Interviewer: The target is a zinc-binding protein from unclassified Candidatus Riflebacteria: MSDCCKNDGKGLIYVCAGGSNVGQLTVEAGKALDSAGDAVMGCLAGLGGHVPGMVASAASGVPVLVIDGCSIACGKKIVDHLGLQGYGYVDVTALGIKKEHNVNKTPAHQIDETVSACRKELARISKKSSNIPGSGCCS

The starting binder is a nanobody, numbered sequentially along its chain: QVQLQESGGGLVQAGGSLRLSCVASGRSISDDTMVWFRQAPGKERKFVAAIFGGDTDYAESVKGRFTISRDNAKNTVHLQMNSLKPEDTAVYYCHSIAIGRGELYWGKGTQVTVSS

A model of the two together, with the target as the first chain:
């Protein structure tokens, strides 16, 4: 399931949305990227739950970016379980941001740093996606 | 490993019906997510319908007119297309997503042409 009729051909972003500051930073970064038109934020829980339309969108060949809060890599594990390959990946703690059990600690400069890393990954994976079928958005 | 073969396409008048089939060989697809995509001339492929287990999803443009179903005994997925419109004209592709195997397969497609 994708955001219909707005961003045809754009990549999809899946965020771990974990119960920590770094998990919530993935949400803030995903929202910022979607709002700015860099990609469309999808539903990682729908992939984990095997919701068929959401799995179909993720596996359609459009660029996919996965953002995990930490090295537990819940988002990466979900997309690997579905068999997705060649997706972009950001781990918030790999950027040097410390994991803390505080869901509200998402300062603007850490959001900006995470968004910057995501944009770099989106640019990289867009160069590799030359033979992608169209997405399932609106038509 | 898996080969997908679509059939059942053709020319039909608006308001008519067609039933597409996608037969898989090489292994059972009962645990796969099976998807129909379509591609109109000069356009990107678009999602039509998907099925996993008992769950189905449809593109808004086909809800109420198209039905995806699966016959696991025949290793086959169907797309029943009713109340066809000229806008449904496209090549229809079967796609299998082998959950947990890291495998994605596409069929060669079958042409559907809806005349007004």
């Amino acid at each position: 399931m994708s955001d219909c009729c707005k961003n045809d051909g754009k990549g999809l972003i899946y965020v771990c949305a974990g119960g920590s500051n770094v998990g919530q930073l993935t949400v803030e970064a995903g929202k910022a990227l979607d709002s700015a038109g860099d990609a469309v934020m999808g539903c990682l829980a729908g992939l984990g739950g095997h919701v068929p339309g959401m799995v179909a969108s993720a596996a359609s060949g459009v660029p996919v970016l996965v953002i995990d809060g930490c090295s537990i890599a819940c988002g990466k594990k979900i997309v690997d379980h579905l068999g997705l390959q060649g997706y972009g990946y950001v781990d918030v703690t790999a950027l040097g941001i410390k994991k803390e059990h505080n869901v509200n600690k998402t300062p603007a400069h850490q959001i900006d740093e995470t968004v910057s890393a995501c944009r770099k990954e989106l640019a990289r994976i867009s160069k590799k996606s030359s033979n992608i079928p169209g997405s399932g958005c609106c038509s | 490993q898996v080969q997908l073969q679509e059939s059942g396409g053709g020319l039909v008048q608006a308001g008519g019906s067609l039933r597409l089939s996608c037969v898989a060989s090489g292994r059972s697809i009962s645990d796969d997510t099976m998807v129909w995509f379509r591609q109109a001339p000069g356009k990107e492929r678009k999602f039509v319908a998907a099925i996993f287990g008992g769950d189905t999803d449809y593109a808004e443009s086909v809800k109420g007119r198209f039905t995806i179903s699966r016959d696991n005994a025949k290793n086959t997925v169907h797309l029943q297309m009713n109340s066809l419109k000229p806008e449904d004209t496209a090549v229809y592709y079967c796609h299998s997503i082998a959950i947990g195997r890291g495998e994605l397969y596409w069929g060669k497609g079958t042409q559907v042409t809806v005349s007004s």

Designer: Every structure and outcome here comes from comparing computed predictions, not from measurement.

Interviewer: Round one makes F52K in the binder's CDR2, where the phenylalanine rests against the target's H50 and P52. What happens?

Designer: It gives a large predicted loss against the starting design, which remains our reference. The variant has no reliable placement on the target, so its contacts are unknown. A flat ring probably suits the histidine and proline rings better than a flexible, charged chain does.

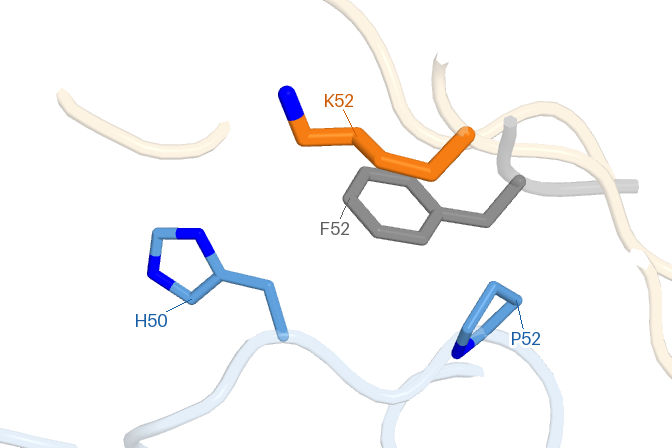
F52K is shown with the old side chain in gray, the new one in orange, and target H50 and P52 in blue. Dashes in these pictures mark polar contacts in a single prediction; the text follows the consensus of the predictions, so the two can differ.

Interviewer: Round two changes that same ring with F52Y and adds L104Q in CDR3, where the leucine grazes target A59. How does the pair fare?

Designer: The prediction is essentially unchanged, so neither is kept. Y52 retains the ring's contacts and hydrogen-bonds to target H50, while Q104 only brushes target A59, L82, G83 and L84. Another aromatic seems acceptable at 52, though the added bond brings this pair no net benefit.

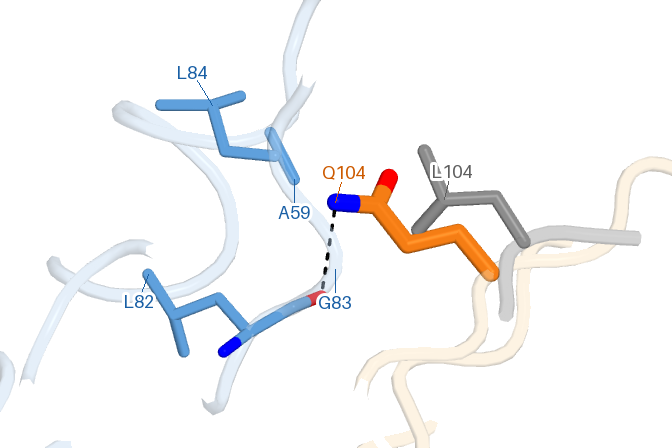
L104Q is shown beside target A59, L82, G83 and L84.

Interviewer: What about D55L with D57G, both in CDR2?

Designer: Binder D55 lies against target P52, and D57 touches target G53 and hydrogen-bonds to its backbone. Replacing both is a predicted loss, with no dependable pose. Glycine cannot supply that side-chain bond, and leucine removes a polar group, but this round alone cannot separate the two.

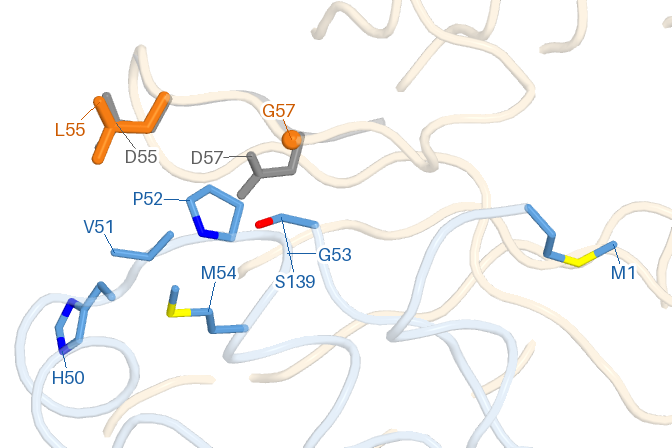
D55L and D57G appear with the target stretch from H50 to M54.

Interviewer: Round four pairs D57G with G100I. Binder D57 bonds to target G53, but what does G100 do?

Designer: It sits in CDR3, where its backbone hydrogen-bonds to that of target H81. The pair brings a large predicted loss, and the binder's position becomes uncertain. A branched residue may disfavor a loop shape that glycine permits, although G100I is not isolated here.

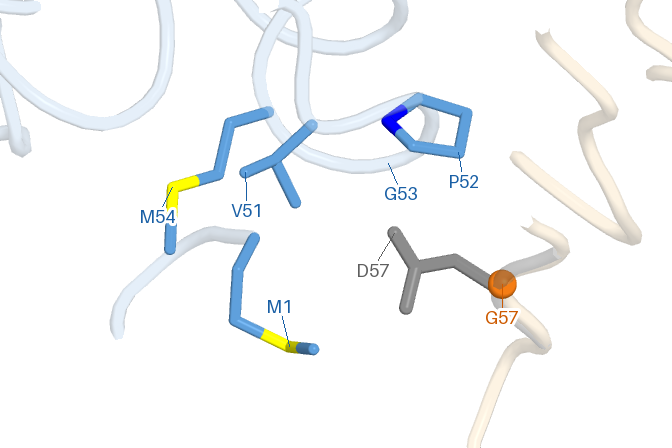
D57G is laid onto the earlier design's pose, near target V51, P52, G53 and M54.

Interviewer: Next come T33E and I99F. In CDR1, T33 contacts target P52 and V55, and in CDR3, I99 contacts target H50 and L82. What is the result?

Designer: A large predicted loss follows, without a trustworthy arrangement of the complex. Glutamate may put a charge against a nonpolar patch, phenylalanine may be too bulky, or both.

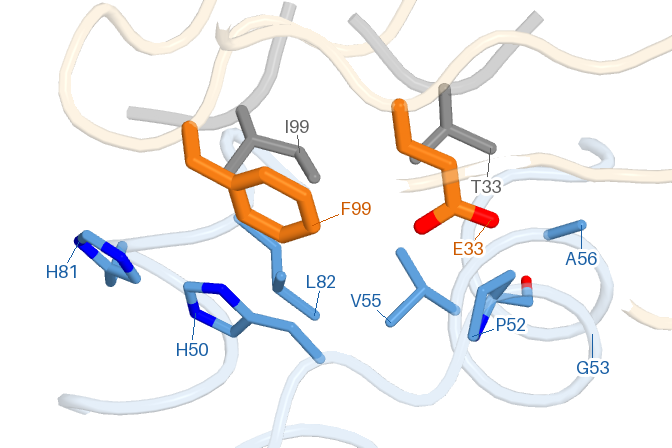
T33E and I99F are drawn with target residues including H50, P52, V55 and L82.

Interviewer: Round six takes D55L alone, changing the aspartate next to target P52. How does it compare?

Designer: It is a predicted loss, again with no convincing pose. D55L is therefore enough to do harm, and round three cannot be blamed on D57G. This position may be partly exposed to water and prefer a small polar side chain.

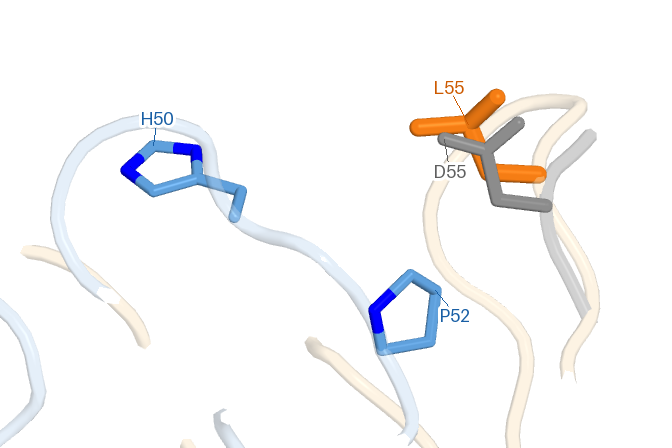
D55L is shown near target H50 and P52.

Interviewer: And D57E with I97V? Binder D57 bonds to the backbone of target G53, while I97 in CDR3 sits against target V55 and A59.

Designer: Together they produce a large predicted loss, and no contacts can be assigned with confidence. Both changes are conservative, but glutamate's extra carbon could misplace the hydrogen-bonding group, and valine could leave a gap.

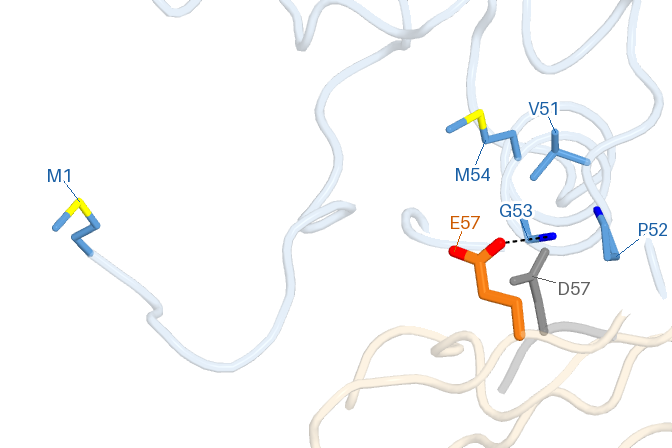
D57E appears beside target V51, P52, G53 and M54.

Interviewer: Round eight makes G102R in CDR3, where the glycine only skims target G83. Does it matter?

Designer: The prediction stays about level, and the starting design is still the reference. The arginine reaches target D80 and H81. The cost of ordering such a long side chain may cancel whatever those contacts offer.

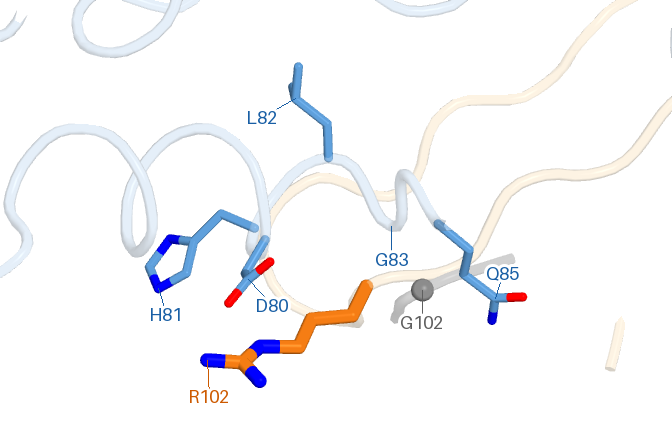
G102R is shown with target D80, H81, L82, G83 and Q85.

Interviewer: What do D55E and T56P do in CDR2? D55 leans on target P52, which T56 hardly reaches.

Designer: They lead to a predicted loss and an unsettled pose. Glutamate may be too long for position 55, or proline may distort the loop, and the pair leaves that question open.

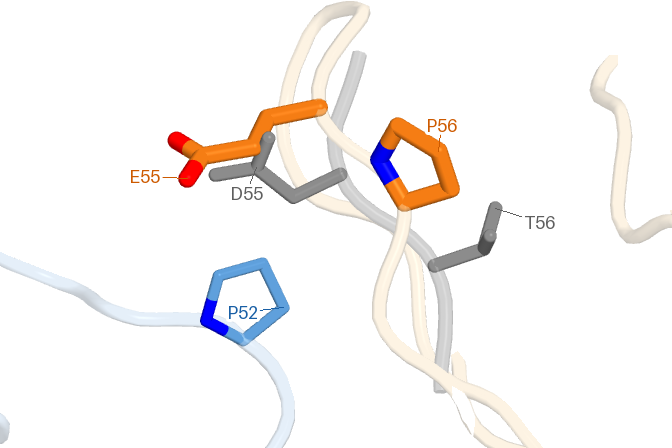
D55E and T56P are drawn next to target P52.

Interviewer: Round ten combines T33I and I99P, replacing the threonine on target P52 and V55 and the isoleucine on target H50 and L82. What comes of it?

Designer: This is a predicted gain, and the variant becomes the reference. I33 keeps the threonine's contacts and adds target H50, while P99 keeps target H50 and L82 and adds H81. Isoleucine branches like threonine but is wholly nonpolar, which plausibly suits this patch, and proline may steady CDR3. Neither can take sole credit.

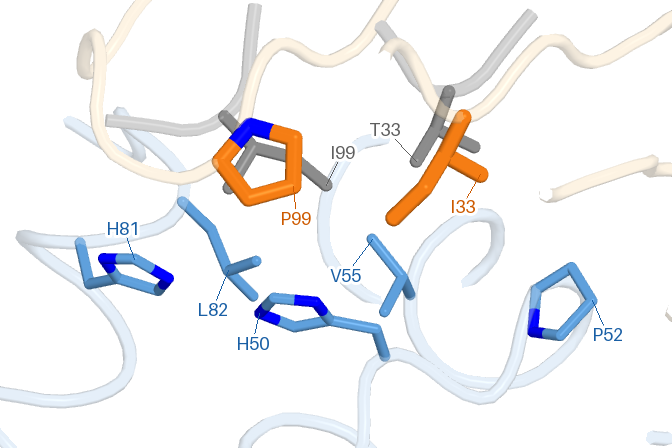
T33I and I99P appear with target H50, P52, V55, H81 and L82.

Interviewer: On that reference, what about D55S and I97V? D55 still meets target P52, and I97 meets target V55 and A59.

Designer: There is no appreciable predicted difference, so both are left behind. S55 still touches target P52, and V97 keeps target V55 while trading A59 for L82. Serine fits the idea of a small polar residue at 55. Valine's apparent tolerance casts suspicion on D57E in round seven, though the background differs.

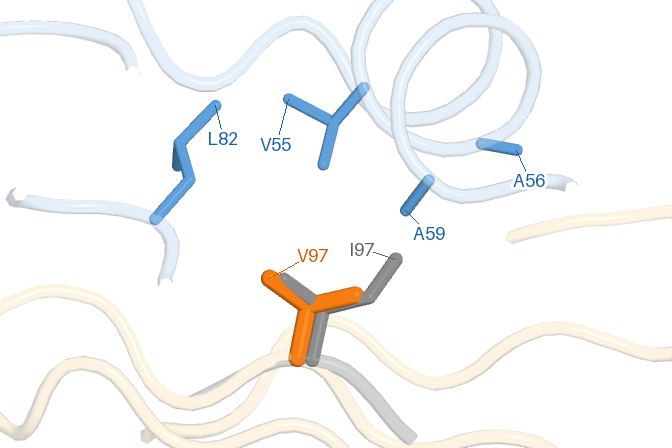
I97V is shown among target V55, A56, A59 and L82.

Interviewer: Round twelve makes L104Q by itself. In the current reference, the leucine rests on target G83. What happens?

Designer: The change earns a predicted gain and enters the reference. Q104 stays against target G83 and hydrogen-bonds to the backbone of target L82. Binder G102 also gains a backbone bond with target H81, while binder H95 loses its bond to target A59 and P99 loses contact with target H81.

The amide probably satisfies an exposed backbone group as leucine cannot. In round two, with F52Y and without I33 and P99, it makes no such bond, so its value seems to depend on its surroundings.

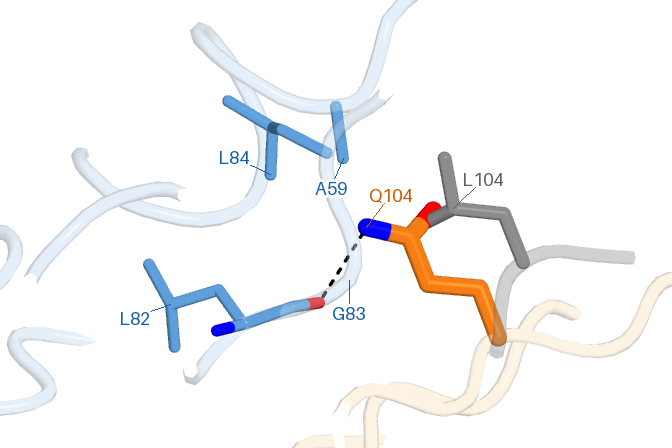
L104Q is drawn with target A59, L82, G83 and L84.

Interviewer: Next are I33L and R101K. Binder I33 touches target H50, P52 and V55, and R101 in CDR3 only grazes target H81. How do they fare?

Designer: The outcome is a predicted loss. L33 keeps target P52 and V55 but loses H50, and K101 remains marginal. Binder P99 regains contact with target H81, and the backbone of G100 gains a bond to it. The missing H50 contact is a plausible cause.

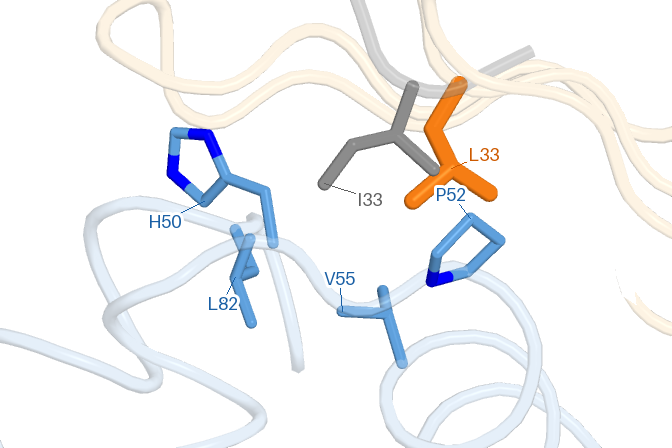
I33L is shown against target H50, P52, V55 and L82.

Interviewer: And I33L alone, replacing that same isoleucine on target H50, P52 and V55?

Designer: Here the predicted loss is large, and the reference stands. Leucine again misses target H50, and the added bond from binder G100 to target H81 does not compensate. Since the two side chains are equal in size, shape seems to matter beyond nonpolar character. The contacts do not clearly explain why the loss is milder with R101K.

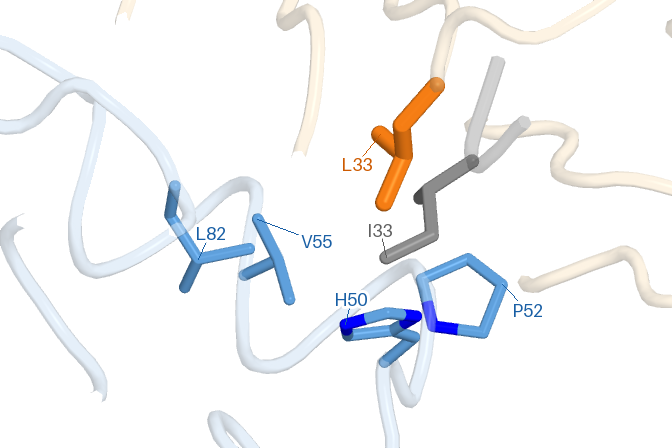
I33L appears with target H50, P52, V55 and L82.

Interviewer: Round fifteen pairs F52Y with G53R in CDR2. F52 lies on target H50 and P52, while the binder's G53 has no consistent target contact. What is the outcome?

Designer: A predicted gain carries both into the reference. Y52 preserves the packing and hydrogen-bonds to target H50, while R53 finds no lasting partner. The hydroxyl is a tempting explanation, but the same bond appears in round two without a gain. Arginine could act through loop shape or charge, so the credit belongs to the pair.

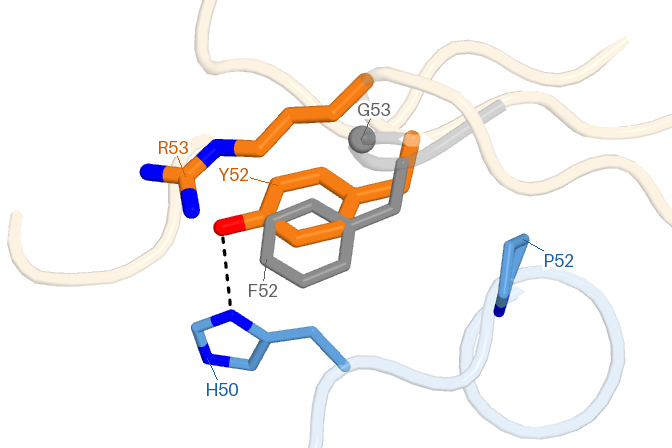
F52Y and G53R are shown near target H50 and P52.

Interviewer: What about I33T with G102R? Binder I33 contacts target H50, P52 and V55, and G102 now shares a backbone hydrogen bond with target H81.

Designer: They cause a large predicted loss, and neither is retained. T33 loses target H50. R102 touches target D80 but lacks the backbone bond, and binder P99 regains target H81. The result fits the importance of isoleucine at 33, and G102R, harmless in round eight, may now have a useful bond to disrupt.

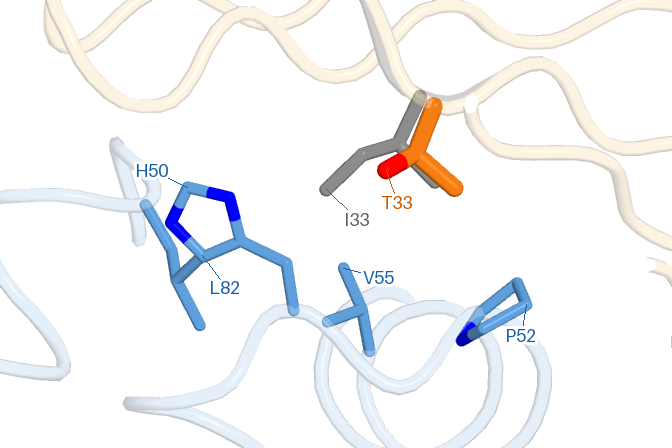
I33T is drawn beside target H50, P52, V55 and L82.

Interviewer: Which design is best overall?

Designer: The reference from round fifteen, carrying T33I, F52Y, G53R, I99P and L104Q: QVQLQESGGGLVQAGGSLRLSCVASGRSISDDIMVWFRQAPGKERKFVAAIYRGDTDYAESVKGRFTISRDNAKNTVHLQMNSLKPEDTAVYYCHSIAPGRGEQYWGKGTQVTVSS

It shows a large predicted gain over the start, with moderate confidence in the modelled interface.

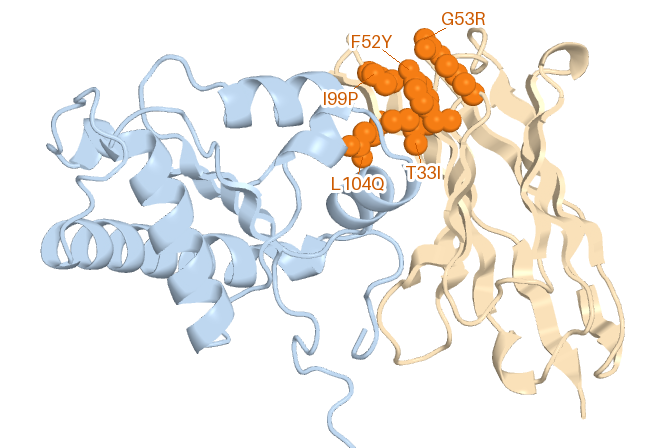
The whole final complex shows the target in pale blue and the binder in pale orange, with side chains that differ from the start as orange spheres.

Interviewer: So what does this target want from a binder?

Designer: The predictions favor close packing around target H50, P52 and V55, with isoleucine at binder position 33 and an aromatic ring at 52, where tyrosine can also bond to H50. Nearby, they favor a small polar residue at 55. Keeping D57 for its bond to the backbone of target G53 looks prudent, though it is never changed alone.

Along target H81 to G83, they favor hydrogen bonds to the backbone, made by binder G100, G102 and Q104. Compact nonpolar residues, I97 and P99 in the best design, cover target L82. The framework's F37 and F47 lie on target A56, and its R45 bonds to the backbones of target S60 and P133, but those positions are untested.

The predictions argue against lysine at 52 and leucine at 33 or 55. Less directly, through paired changes, they discourage a charge at 33, a longer acid at 57, bulk at 99, and replacing CDR3 glycines whose backbones already bond to the target.